The target is a bacterial AlpA family transcriptional regulator.

Target sequence: MNSEPWVTAEDVAQHLGVAKDTVYRWRERKALPAHRVGRLWKFQLSEVDDWVRSGGADEESTGPDKKEFSRR

Starting nanobody, numbered sequentially along its chain: QVQLVETGGGLVQAGGSLRLSCAASGNIYKILIMGWYRQAPGKQRELVAAIMHGGRPKYADSVQGRFTISRDNAKNAVYLQMNSLTPEDTAVYFCNAILLDPDDPLEMLRYWGQGTQVTVSS

Here is the predicted structure of the unmutated complex.
């Protein structure tokens, strides 16, 4: 919309319907987009949504991996 | 293990409306996003609209203001109300869902429906 407020990990968790710990683990292991503000991680929901929509294990190739370029 | 079933496609005259529905069934733990993509012959599949678990929608610029996506989390269903249709909206519309893997909840799985044809005649 017009502005993108910075939100907390708790806000992201409620937004996605997951535990807050899942949000932190995605930040650490899956590069969930986040920004450090002081001692806290802050998020923009548009970046989170785009990450979810485009990322993760892609079931599009339900059996085979999607890592074809890494072999060549 | 998860199936997406689309309904509501068909033939409609320009300026008309259609409502698409999609329901997910099977071994469902948590659906993060449901949405609709479309593909016209000879073109790449493109996002039409998506809606997050919490209800936040996203629309392609070409459908903003004409289409409305909504979601029923209790039924694992997503709906697309398509108004003011034009021949450029003609495509196969695919339901899409991104879920958490119940066996590895840090991993996301993406499922697709088989598609439903929408044809807008002038």
């Amino acid at each position: 919309m017009n502005s993108e407020p910075w939100v907390t990990a708790e806000d992201v968790a409620q937004h996605l319907g997951v535990a807050k710990d899942t949000v932190y683990r995605w930040r650490e292991r899956k590069a969930l987009p986040a920004h450090r503000v002081g001692r806290l991680w802050k998020f923009q929901l548009s970046e989170v949504d785009d990450w979810v929509r485009s990322g993760g294990a892609d079931e599009e190739s339900t059996g085979p991996d999607k890592k074809e370029f890494s072999r060549r | 293990q998860v199936q997406l079933v689309e309904t509501g496609g068909g033939l409609v005259q320009a300026g008309g409306s259609l409502r698409l529905s999609c329901a997910a069934s099977g071994n469902i733990y948590k659906i993060l996003i449901m949405g609709w993509y479309r593909q016209a012959p000879g073109k790449q599949r493109e996002l039409v609209a998506a809606i997050m678990h919490g209800g936040r929608p996203k629309y392609a610029d070409s459908v903003q203001g004409r289409f409305t996506i909504s979601r029923d989390n209790a039924k694992n269903a997503v709906y697309l109300q398509m108004n003011s249709l034009t021949p450029e909206d003609t495509a196969v519309y695919f339901c899409n869902a991104i879920l958490l893997d119940p066996d590895d909840p840090l991993e996301m799985l993406r499922y697709w429906g088989q598609g439903t044809q929408v044809t807008v005649s002038s």

All structures and changes in binding described here come from computation, not from experiment.

What does p.Leu106Pro do in the binder's CDR3 loop? Predicted binding is weaker. Leu106 lies against the target's Thr22, Arg25 and Trp26. Proline keeps the backbone hydrogen bond to Trp26 but packs only against Arg25. Elsewhere, binder Leu100 gains target Val18, while binder Met108 loses target Val52. The compact ring probably covers too little of this helix, and the starting sequence remains the working design.

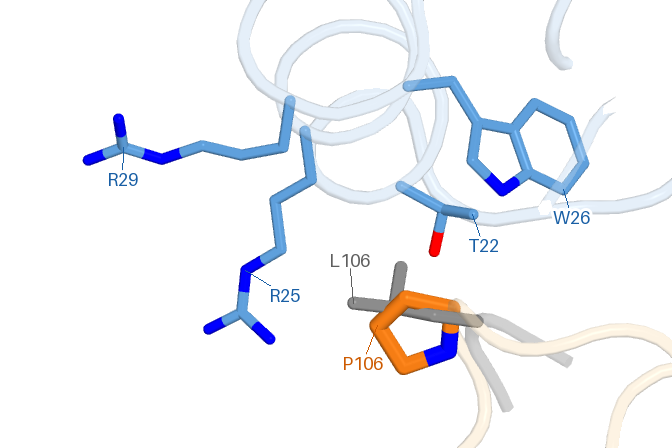
The p.Leu106Pro swap, with the old side chain in gray, the new one in orange, and target Thr22, Arg25, Trp26 and Arg29 in blue. Only one of the repeated predictions is pictured each time, with dashes for its possible hydrogen bonds; the text goes by what most predictions agree on, which may be fewer bonds.

How does the binder fare with p.Leu32Phe in CDR1 and p.Tyr111Lys in CDR3? The pair is computed to be unfavorable and is dropped. Beforehand, Leu32 touches target Val52, and Tyr111 has no lasting contact with the target. The new design cannot be placed reliably, so there are no new contacts to explain the result, and neither swap can be singled out.

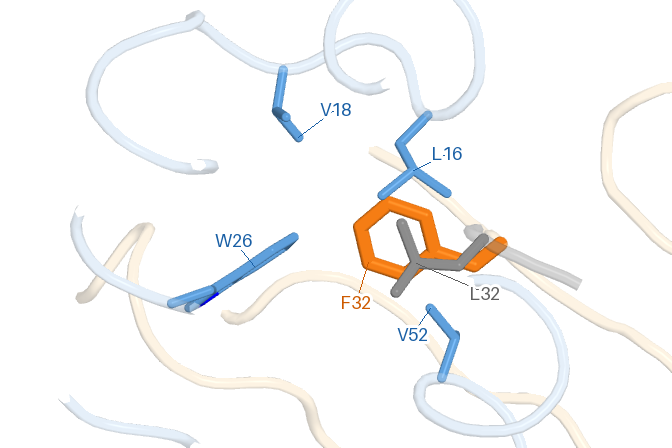
The p.Leu32Phe swap beside target Leu16, Val18, Trp26 and Val52.

What happens when p.Ile33Asp in CDR1 joins p.Arg110Pro in CDR3? Predicted binding is greatly reduced. In the working design, Ile33 rests against target Val52 and Arg53, and binder Arg110 hydrogen bonds to the backbone of that same arginine. Proline cannot donate a hydrogen bond, and aspartate offers little hydrophobic surface. Either could matter, but the pair yields no trustworthy pose to check. Neither swap is kept.

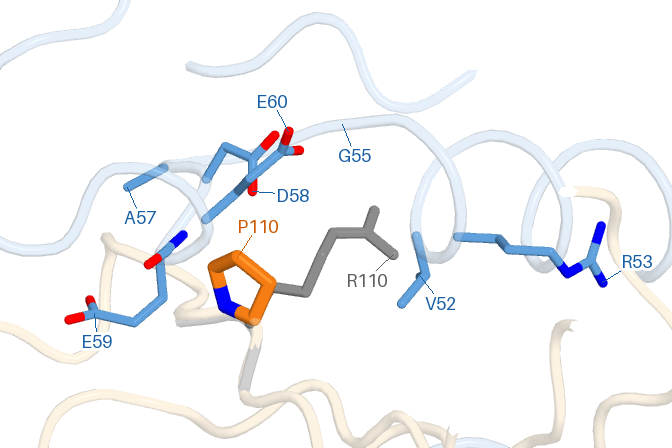
The p.Arg110Pro swap laid onto the earlier design's pose, near target Val52, Arg53, Gly55 and Ala57.

What comes of p.His53Tyr in CDR2? Predicted binding is stronger, and this becomes the working design. Tyrosine sits against target Leu16 and Gly17, just as histidine does, so the contacts alone do not explain the gain. Its larger aromatic ring may cover this spot, where a helix gives way to a loop, more fully.

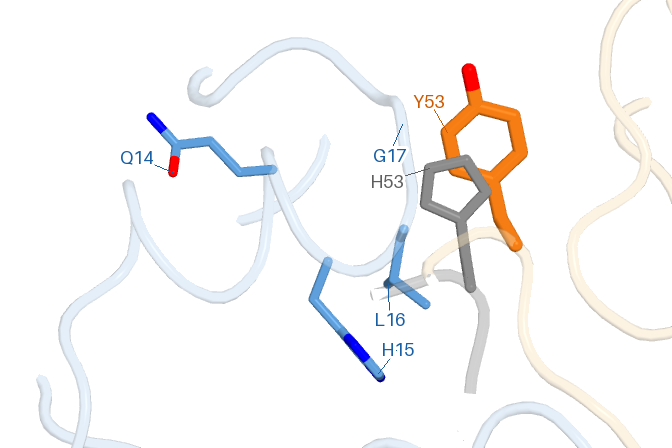
The p.His53Tyr swap next to target Gln14, His15, Leu16 and Gly17.

How does p.Arg110Asn in CDR3 affect the design? It reduces predicted binding. Arginine's hydrogen bond to the backbone of target Arg53 is lost, and the binder shifts, with asparagine touching target Gly56 and bonding to its backbone instead. The shorter side chain may be unable to reach the original partner, and the replacement bond apparently does not compensate. Arg110 stays.

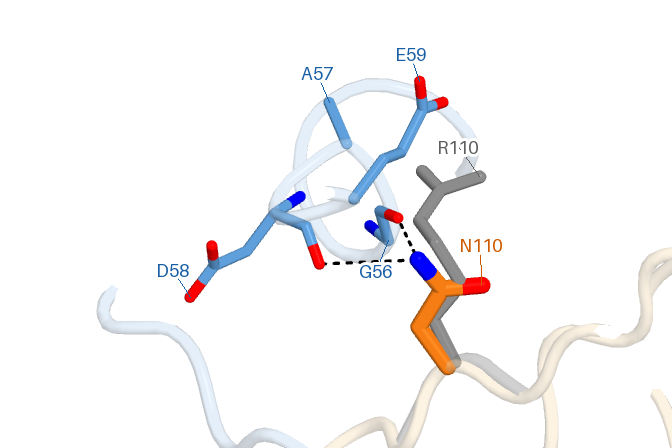
The p.Arg110Asn swap, with the old binder laid onto the new pose, near target Gly56, Ala57, Asp58 and Glu59.

What about the CDR3 pair p.Leu100Ile and p.Leu109Ile? Predicted binding is essentially unchanged. Either side chain at position 100 meets target Trp26, and neither at position 109 engages the target consistently. Binder Arg110 picks up target Ala57, while binder Leu106 lets go of target Thr22. Similar size and hydrophobicity probably make these swaps tolerable, but the working design keeps its leucines.

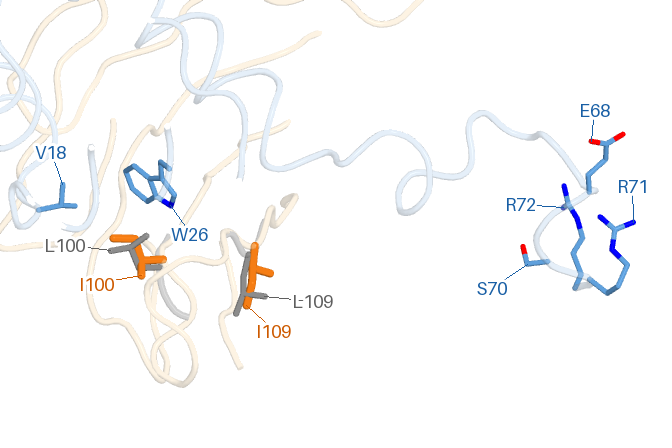
The p.Leu100Ile and p.Leu109Ile swaps with target Val18, Trp26, Glu68, Ser70, Arg71 and Arg72.

Where does p.Met52Leu in CDR2 lead? The swap is computed to be unfavorable, so methionine remains. Met52 spans target His15, Asp49 and Val52, whereas leucine reaches only Asp49. Its binder neighbors suffer too: Tyr53 loses target Leu16, Gly54 loses its backbone hydrogen bond with target His15, and Arg56 loses its salt bridge to target Glu4. A flexible, unbranched side chain may be what lets the whole loop settle.

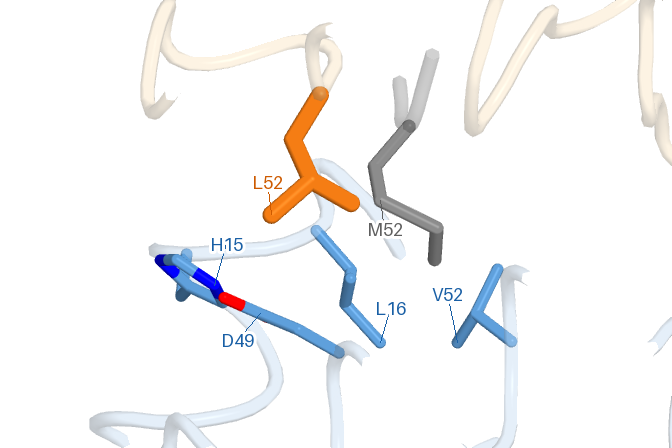
The p.Met52Leu swap among target His15, Leu16, Asp49 and Val52.

What is the effect of p.Tyr53Val, also in CDR2? Predicted binding is weaker. Valine holds on to target Leu16 but gives up tyrosine's contact with Gly17. The binder moves, and the hydrogen bonds from its Gly54 and Arg56 to the backbones of target His15 and Leu45 disappear. Together with the histidine comparison, this suggests that the site prefers a broad ring to a small branched group. Tyr53 is retained.

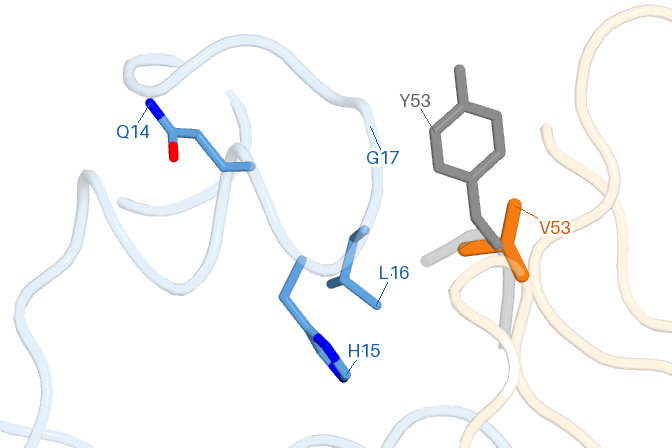
The p.Tyr53Val swap alongside target Gln14, His15, Leu16 and Gly17.

How do p.Lys30Gln in CDR1 and p.Pro57Ala in CDR2 work out together? Predicted binding is improved, and both enter the working design. Like lysine, glutamine touches target Gly17 and hydrogen bonds to its backbone, but it also bonds to the backbone of target Leu16. Position 57 has no stable target contact before or after. The gain comes even though binder Arg56 loses its links to target Glu4 and the Leu45 backbone. Glutamine's amide plausibly suits exposed backbone, but removing proline could also relax CDR2, so the credit cannot be assigned.

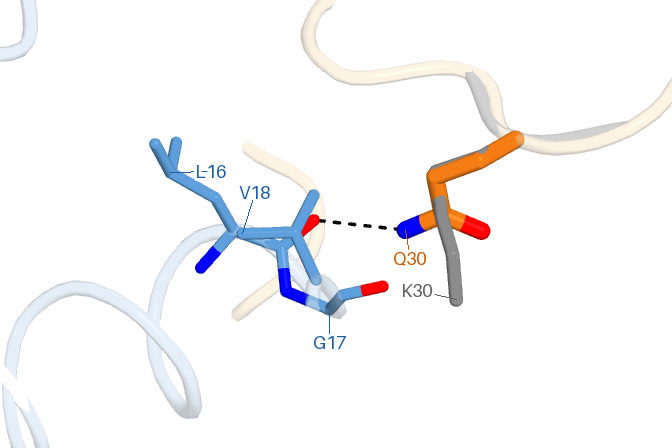
The p.Lys30Gln swap, with the old binder laid onto the new pose, beside target Leu16, Gly17 and Val18.

What follows from p.Arg56Ser in CDR2? Predicted binding is much weaker, and the swap is discarded. Arg56 stretches along target His15, Leu45 and Ser46 and forms a salt bridge with Asp49. Serine only grazes His15 and Asp49. The large drop probably reflects losing both a long packing surface and a positive charge facing an acidic residue.

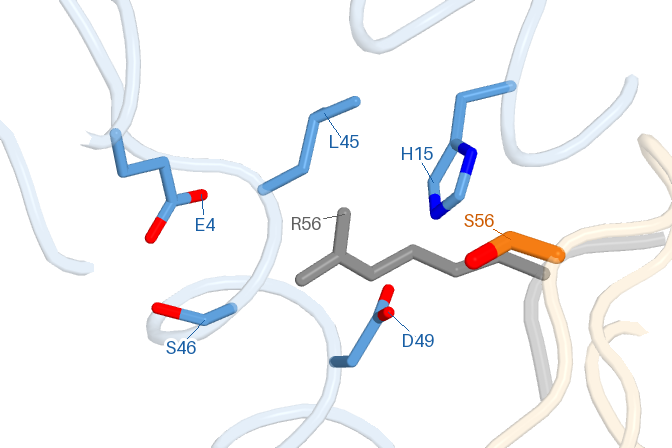
The p.Arg56Ser swap with target Glu4, His15, Leu45, Ser46 and Asp49.

How does the design respond to p.Asp103Tyr in CDR3? Predicted binding stays about the same. Neither aspartate nor tyrosine makes a persistent contact with the target, which is likely why such a marked change in size and charge matters so little. The working design keeps Asp103.

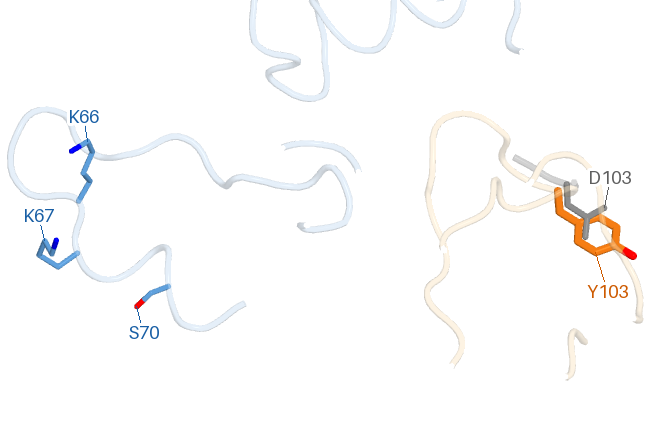
The p.Asp103Tyr swap shown with target Lys66, Lys67 and Ser70.

And p.Glu107Asp, further along CDR3? This leaves predicted binding practically unchanged. Both acids form a salt bridge with the target's Lys30, so the pairing seems to tolerate a side chain one carbon shorter. Glu107 is carried forward.

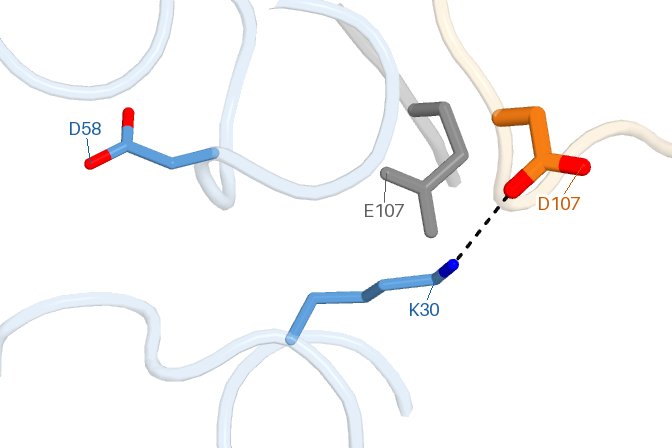
The p.Glu107Asp swap with target Lys30 and Asp58.

What does p.Ile33Glu do in CDR1? It is computed to be favorable and joins the working design. Isoleucine lies against target Val52 and Arg53, while glutamate gives up Val52, stays against Arg53 and adds a salt bridge to it. That charge pairing appears to outweigh the lost packing, including that of binder Lys58 against target Arg53 and binder Met108 against target Gly56. The earlier design with aspartate here also carried Pro110, so its poor result could reflect the proline, the acid's shorter reach, or both.

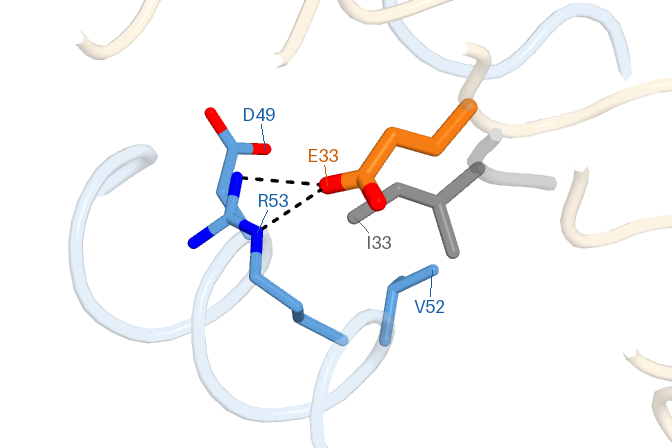
The p.Ile33Glu swap near target Asp49, Val52 and Arg53.

What results from combining p.Gln30Tyr in CDR1 with p.Arg110Tyr in CDR3? Predicted binding is sharply reduced. Tyr30 bonds to the backbone of target Leu16 and Gly17 but lacks glutamine's packing against Gly17. Tyr110 trades arginine's contacts with target Arg53 and Phe69 for a bond to the Val52 backbone and packing against Gly55 and Gly56. The binder repositions, its Leu32 leaving target Val52 and its Arg56 leaving target Ser46. One or both rings may be too bulky for the original fit, and neither is adopted.

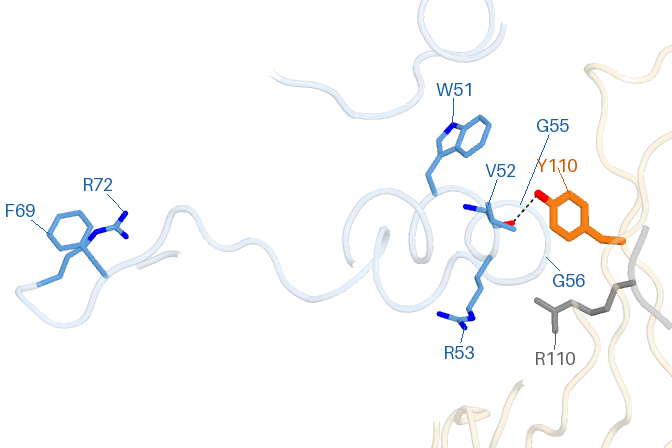
The p.Arg110Tyr swap amid target Val52, Arg53, Gly55, Gly56 and Phe69.

How does a design with p.Arg56Leu in CDR2 and p.Arg110His in CDR3 compare? Its predicted binding is weaker, so both arginines stay. Leu56 retains target His15 but loses Leu45, Ser46 and the Asp49 salt bridge. His110 merely brushes target Val52, Arg53 and Gly55, without arginine's backbone bond or Phe69 contact. Binder Gln30 gains a bond to the backbone of target Gly17, and binder Leu32 reaches target Leu16, apparently without making up the difference. Either swap could contribute to the decline.

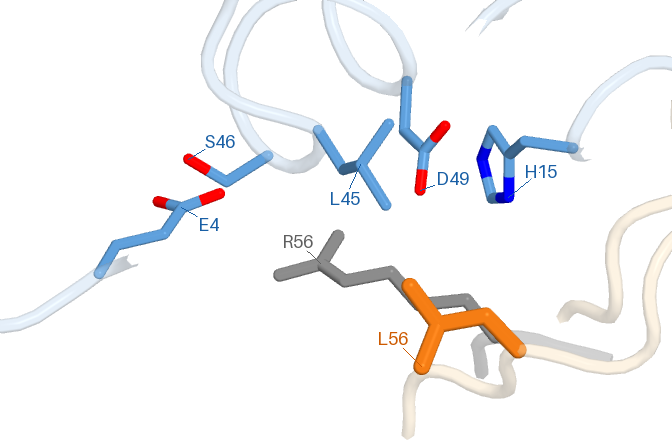
The p.Arg56Leu swap beside target Glu4, His15, Leu45, Ser46 and Asp49.

What happens with p.Leu100Tyr in CDR3? The swap is computed to be unfavorable and is left out. Tyrosine keeps leucine's contact with target Trp26, adds Val18 and Thr22, and hydrogen bonds to Thr22. However, binder Leu106 loses both its packing and its backbone bond with Trp26, while gaining target Arg29. In CDR1, Gln30 moves its hydrogen bond from target Leu16 to Gly17, and binder Leu32 picks up Leu16. The larger ring seems to win its contacts at the cost of a more valuable hold on Trp26.

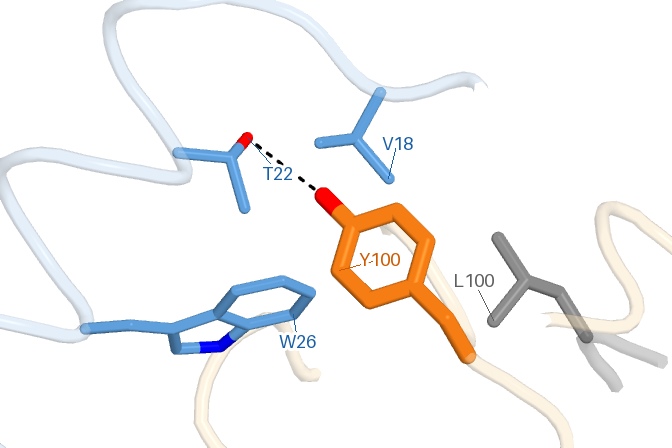
The p.Leu100Tyr swap with target Val18, Thr22 and Trp26.

The best design overall carries p.Lys30Gln, p.Ile33Glu, p.His53Tyr and p.Pro57Ala. Its predicted binding is much stronger than that of the starting nanobody, and its interface is modelled with confidence.

Final sequence: QVQLVETGGGLVQAGGSLRLSCAASGNIYQILEMGWYRQAPGKQRELVAAIMYGGRAKYADSVQGRFTISRDNAKNAVYLQMNSLTPEDTAVYFCNAILLDPDDPLEMLRYWGQGTQVTVSS

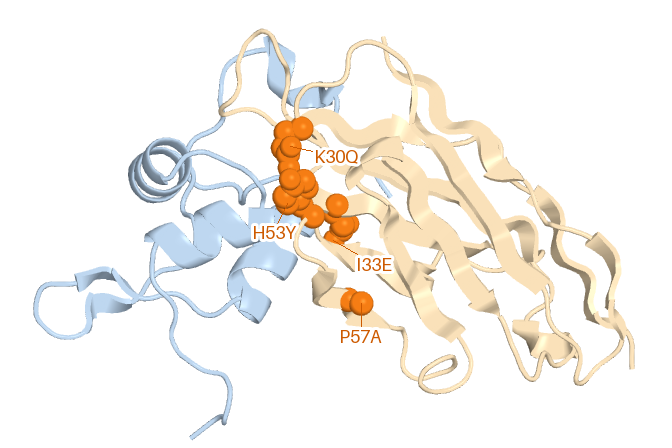
The whole final complex, with the target in pale blue, the binder in pale orange and the side chains that differ from the start as orange spheres.

Against this target, the predictions favor a binder that matches exposed charges. Binder Arg56 pairs with target Asp49, binder Glu33 pairs with target Arg53, and either acid at binder position 107 serves target Lys30. Around target His15, Leu16 and Gly17, they favor a CDR2 with flexible methionine at 52 and a broad tyrosine ring at 53, preserving the backbone bond from Gly54. Binder Gln30 adds backbone hydrogen bonding there, although its benefit is seen only together with Ala57.

The favored designs also cover target Trp26 and Val52 with the hydrophobic binder residues Leu32, Ile98, Leu100, Leu106 and Met108, and keep the long Arg110 to reach the backbone of target Arg53. The predictions argue against shortening the binder's arginines at 56 and 110, placing leucine at 52 or valine at 53, and introducing proline at 106 or tyrosine at 100. Extra contacts appear to be a poor trade when they loosen a neighboring residue's grip.